Student: What surface does this nanobody cover?

Tutor: The target is a YheU family protein from Cellvibrionales. The nanobody covers its N-terminal loops and helical turns, a neighboring patch of strand, and part of a C-terminal helix.

Student: Here is the target: MIQIPPHRLSDELLTALLEDFIAREGTDYGFEELTLQAKRQRLRRQVDRGDVVITFDPVTESCNLLSRQQFRQLADSP

And the starting nanobody: QVQLVESGGGLVQSGDSLRLSCTASGRSIRNLHLGWYRQAPGKRRELVADINEGGSTYYADSVKGRFTISRDNTKDTVYLQMNSLKPEDTAVYYCNALDHAAARFYWGKGTQVTVSS

Predicted complex (target, then binder):
């Protein structure tokens, strides 16, 4: 599991990853429906702060987004 | 289709310098985001340095001031100049290219750098 800093990704590619993650989550928990753009902006801030980490798996050759807690749990497993 | 081949690794003493090269074949690097990762024994592969299509660079804190990444688009080659090497720099170094248009990552097979005390 390899961490990809967000600065390496173009805005276009990063946006696509954020939108894929939002679609996969599927659930809007909040008291009001947020637009895709608003959800994307919130997730983008989380990525920029490091609360959400972009990962690349060299076995599957795919990217994913994990919470910082999820990523640390994987780091503690051999 | 891009193939990346690293060279320039080896065994050196603490304080020495090495220059790694990574040559791409199959297409020009002009539109690729290029980088160097490293993996020490028992550790995860980590970003060392990267350089975007326009020449802007980024360095991990552990190598700032000691390592310099550069690119030569006419030779389809990215370099990592490593100065003031420390035993902690011992790792397999991997060249990496990102094609944003294709959403593809390319990786070299790695070159070993060993720094003895």
């Amino acid at each position: 599991m390899i961490q990809i800093p967000p600065h390496r990704l173009s805005d276009e590619l990063l946006t696509a990853l954020l939108e894929d993650f939002i679609a996969r989550e599927g659930t809007d928990y909040g008291f009001e429906e947020l637009t895709l753009q608003a959800k994307r902006q919130r997730l983008r801030r989380q990525v920029d702060r490091g609360d959400v980490v972009i990962t690349f798996d060299p076995v599957t050759e795919s990217c994913n987004l994990l919470s910082r807690q999820q990523f640390r749990q994987l780091a503690d497993s051999p | 289709q891009v193939q990346l081949v690293e060279s320039g690794g080896g065994l050196v003493q603490s304080g020495d310098s090495l220059r790694l090269s990574c040559t791409a074949s199959g297409r020009s690097i002009r539109n690729l985001h290029l980088g160097w990762y490293r993996q020490a024994p028992g550790k995860r592969r980590e970003l060392v340095a990267d350089i975007n299509e326009g020449g802007s660079t980024y360095y991990a804190d552990s190598v700032k001031g000691r390592f310099t990444i550069s690119r030569d688009n006419t030779k389809d080659t990215v370099y990592l100049q490593m100065n003031s090497l420390k035993p902690e720099d011992t790792a397999v170094y991997y060249c990496n290219a990102l094609d944003h248009a294709a959403a593809r990552f390319y990786w070299g097979k790695g070159t070993q750098v060993t720094v003895s005390s």

How should I read the comparisons?

Tutor: Structures and changes in binding alike come from computation, not measurement. Each design is built on the best so far, called the reference, and compared with it. Numbering runs sequentially along each chain rather than following an antibody scheme.

Student: What do N96R and F105Y do in the binder's CDR3?

Tutor: Predicted affinity falls. In the reference, N96 hydrogen-bonds to target R8, while F105 rests against target I4, F56 and C63. The variant has no reliable placement. Arginine may repel R8, or the added hydroxyl may suit that nonpolar patch poorly.

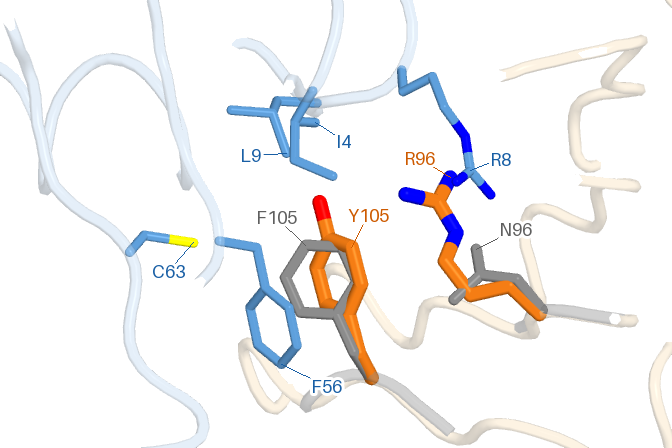
N96R and F105Y overlaid on the reference pose near target R8, F56 and C63, with old side chains gray, new ones orange and target residues blue. These views use one predicted model apiece and draw its polar contacts as dashes; the text follows the consensus of the predictions, so the two can differ.

Student: What about D50K with Y58I, in CDR2?

Tutor: Predicted binding is reduced. D50 hydrogen-bonds to target H7 and lies against R8, and Y58 also touches H7. The new contacts are uncertain. A positive charge near R8 is a plausible cost, though losing the ring could matter too.

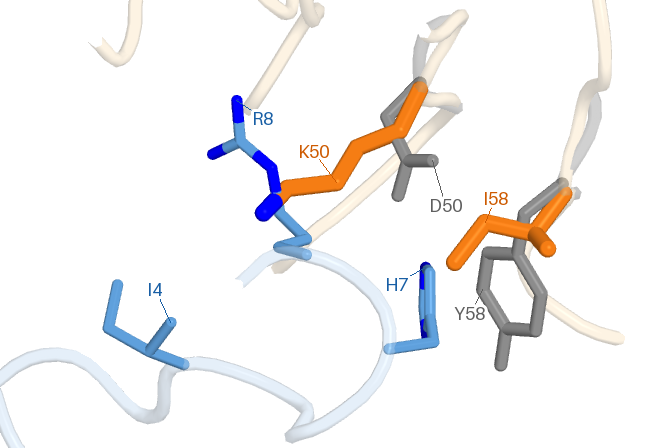
D50K and Y58I superimposed on the reference pose beside target I4, H7 and R8.

Student: And L98W alone?

Tutor: It is predicted to destabilize the complex. L98 sits against target L9, and with tryptophan the model cannot confidently position the binder. The double ring is probably too bulky here.

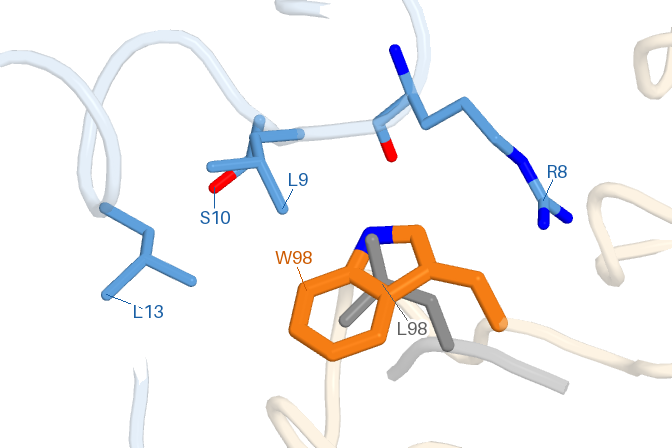
L98W with target R8, L9, S10 and L13.

Student: How does H100N fare?

Tutor: Predicted affinity rises sharply, making this the reference. Asparagine keeps histidine's hydrogen bonds to the backbone of target R8 and S10 and adds one to the S10 side chain. It gives up target L13, which binder A103 now touches, while binder L98 gains contact with R8. The smaller amide may let CDR3 settle more comfortably.

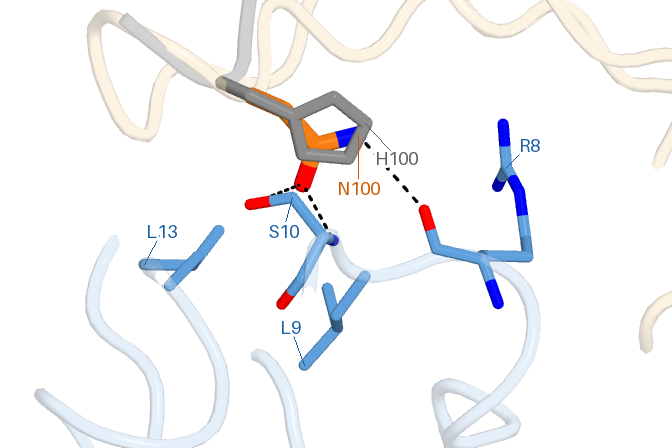
H100N beside target R8, L9, S10 and L13.

Student: Suppose Y58R is combined with N100H?

Tutor: That design is much less likely to bind, by the model, and its arrangement is unresolved. Undoing the previous gain could explain this, but it also replaces the tyrosine lying against target H7.

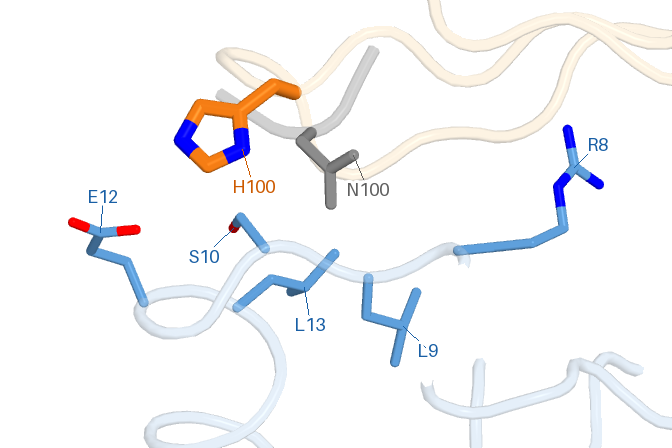
N100H overlaid on the reference pose near target R8, S10 and L13.

Student: What happens with G35D in CDR1?

Tutor: Predicted binding is greatly reduced. G35 only grazes target R8, and no dependable pose emerges with aspartate. Although opposite charges attract, there may be too little room here to bury a carboxylate.

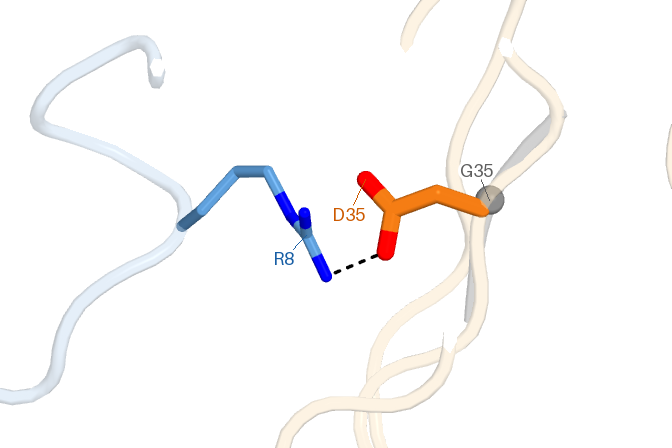
G35D next to target R8.

Student: And H33D with Y58N?

Tutor: Predicted affinity falls steeply. H33 lies against target R8 and hydrogen-bonds to it through both backbone and side chain, whereas D33 hardly reaches it. N58 gains a hydrogen bond to target H7, but binder D50 loses its packing there and binder N100 loses its bond to the R8 backbone. A looser hold on R8 is the likely cost, though neither mutation is isolated.

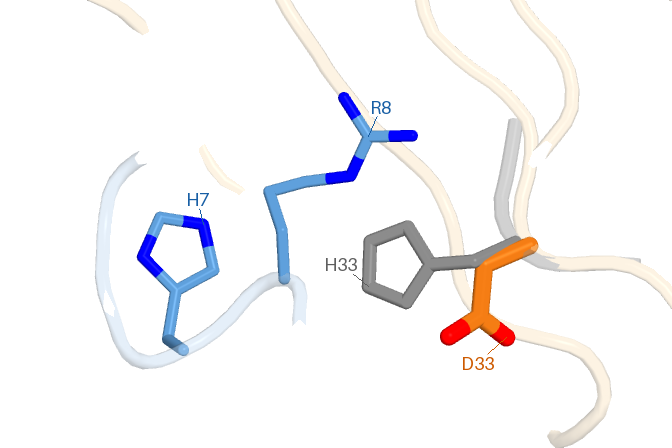
H33D with target H7 and R8.

Student: What comes of G35A with L98I?

Tutor: Predicted binding is improved, and both mutations join N100 in the reference. A35, like glycine, only brushes target R8. I98 touches target R8 and L9 where leucine reaches just R8, and binder F105 picks up L9 too. The differently branched side chain seems to tighten nonpolar packing, though alanine may contribute.

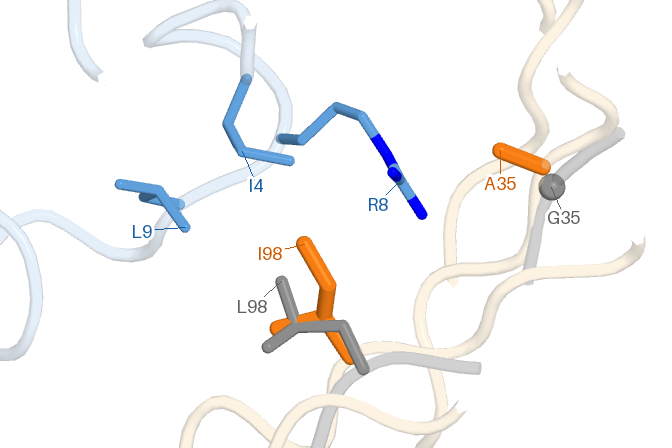
G35A and L98I near target I4, R8 and L9.

Student: How about Y58F and N100K?

Tutor: Together they are predicted to destabilize the complex severely. F58 still touches target H7. K100 stays against target L9 and S10 but loses the hydrogen bonds to the R8 and S10 backbone, and binder I98 slips off L9. Those losses suggest lysine is the larger problem.

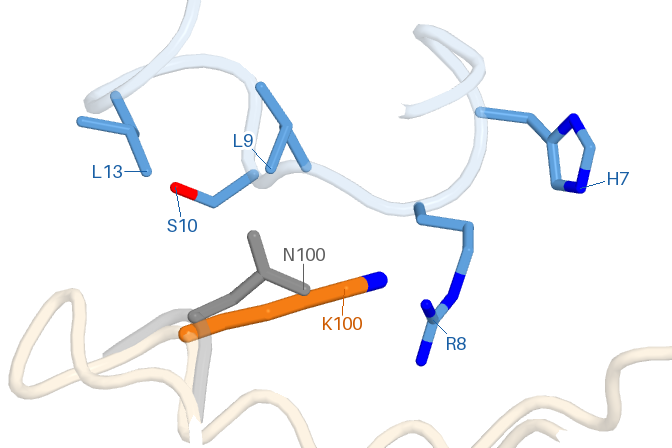
N100K beside target R8, L9 and S10.

Student: What does H33Y with Y58T give?

Tutor: Predicted affinity falls. Y33 still lies against target R8 and bonds to it through its own backbone, but histidine's side-chain hydrogen bond is gone. T58 keeps contact with target H7. Either the missing bond or threonine's smaller surface could be responsible.

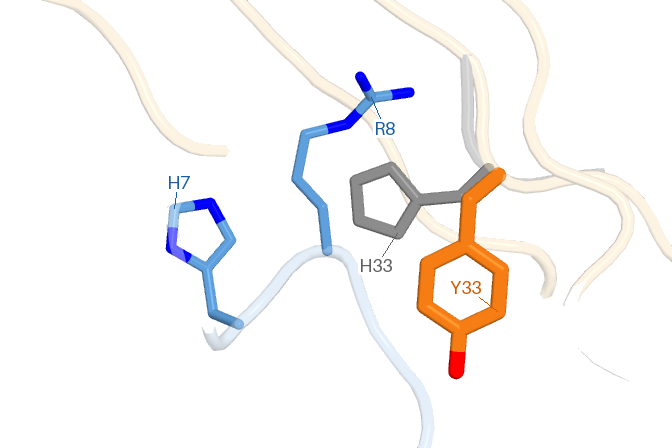
H33Y near target H7 and R8.

Student: And the binder mutations L34N and F105D?

Tutor: By the model, binding becomes far less likely. N34 loses leucine's faint contact with target R8. F105's packing against target I4, L9, F56 and C63 disappears, and the binder sits differently, with D105 forming a salt bridge to target R42. The nonpolar patch probably cannot compensate a charged group for losing its water.

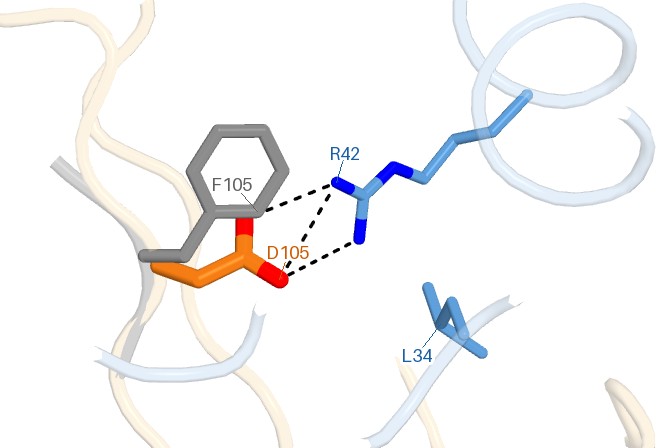
F105D with target L34 and R42, the reference binder overlaid on the variant's pose.

Student: What about Y58W with I98L?

Tutor: Predicted binding is reduced. W58 still touches target H7, but binder residues 98 and 105 both lose target L9, even as N100 recovers a hydrogen bond to the target's S10 side chain. This supports a packing role for isoleucine, although tryptophan may carry its own cost.

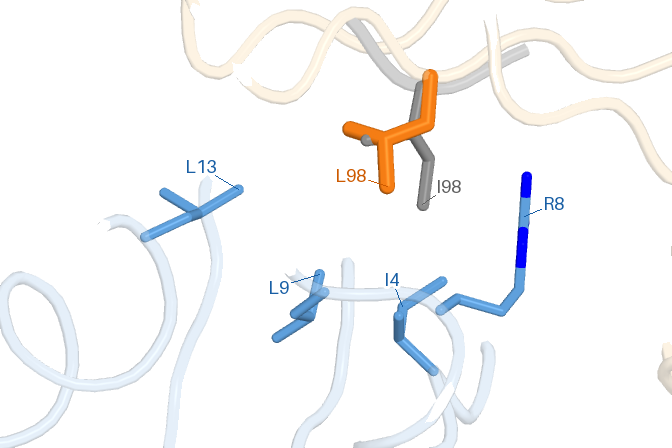
I98L among target I4, R8, L9 and L13.

Student: What is the effect of A35P?

Tutor: Predicted affinity drops a long way. Alanine has little contact with target R8 to lose, yet the proline variant cannot be placed with confidence. Proline restricts the backbone and lacks an amide hydrogen, so it may distort the binder near H33.

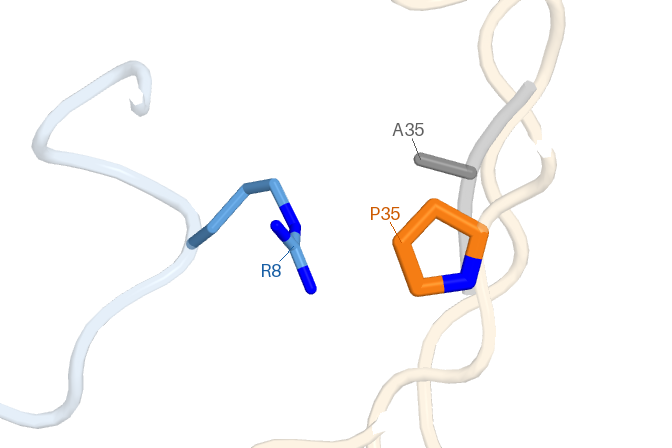
A35P beside target R8.

Student: And D50E?

Tutor: It is predicted to destabilize the complex strongly. Like aspartate, glutamate hydrogen-bonds to target H7 and touches H7 and R8, so the contacts do not explain the result. Its extra length might introduce strain.

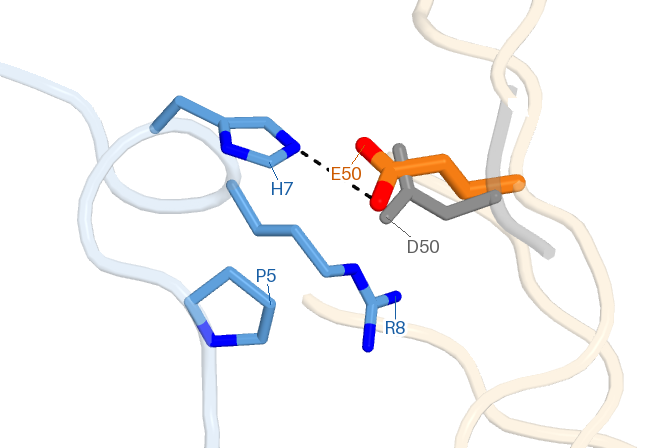
D50E with target P5, H7 and R8.

Student: How does N100Q compare?

Tutor: Predicted binding is essentially unchanged, so the reference keeps N100. Glutamine preserves the bonds to the backbone of target R8 and S10 and adds one to the S10 side chain, without evident benefit. A neutral amide of either length appears to suit this spot.

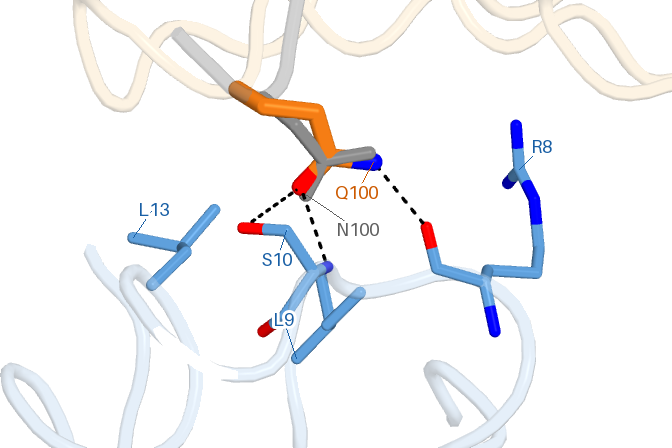
N100Q near target R8, L9, S10 and L13.

Student: What does F105E do?

Tutor: Predicted affinity falls heavily. As with D105, the binder shifts, trading the ring's contacts with target I4, L9, F56 and C63 for a salt bridge to target R42. Here the mutation stands alone, so swapping this ring for an acid is enough to cause the predicted loss.

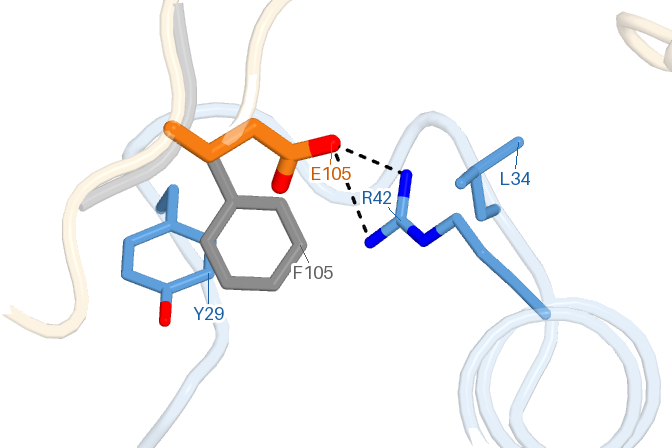
F105E with target Y29, L34 and R42, the reference binder superimposed on the variant's pose.

Student: And D50R?

Tutor: This design is far less likely to bind, by the model. Aspartate engages target H7 and R8, while the arginine variant finds no convincing position. Repulsion from R8 could explain this and the earlier lysine design, but D50E suggests that length matters too.

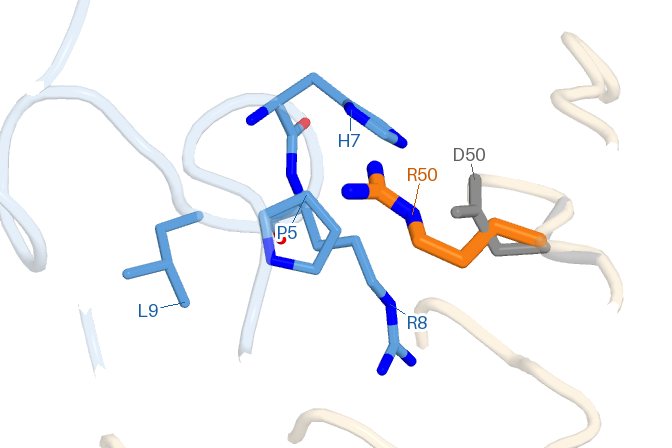
D50R overlaid on the reference pose near target P5, H7, R8 and L9.

Student: Which design is best overall?

Tutor: The one carrying G35A, L98I and H100N. Its predicted binding is much improved over the start, and its interface is modelled with moderate confidence.

Its sequence is: QVQLVESGGGLVQSGDSLRLSCTASGRSIRNLHLAWYRQAPGKRRELVADINEGGSTYYADSVKGRFTISRDNTKDTVYLQMNSLKPEDTAVYYCNAIDNAAARFYWGKGTQVTVSS

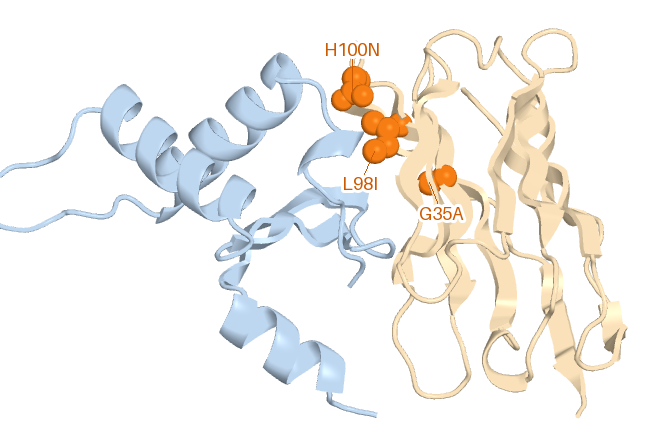
The final complex, with the target pale blue, the binder pale orange and the side chains changed by G35A, L98I and H100N as orange spheres.

Student: So what does this target want from a binder?

Tutor: The predictions favor surrounding target R8 with hydrogen-bonding partners, namely binder H33, Y37 and N96, with the short acid D50 beside target H7 and R8. They favor a neutral amide at binder position 100 for the backbone of target R8 and S10. The nonpolar surface is best served by I98 against target L9 and F105 against target I4, L9, F56 and C63, and position 35 does best kept small.

Binder Y58 covers target H7, but it never changes alone, so its preferences remain uncertain. The framework adds contacts that no mutation probes: R45 and W107 with target I2, L47 with target P5, and R44 with target F71 and A75.

The predictions disfavor aspartate or proline at 35, longer charged residues at 50, tryptophan at 98, histidine and probably lysine at 100, and acids at 105.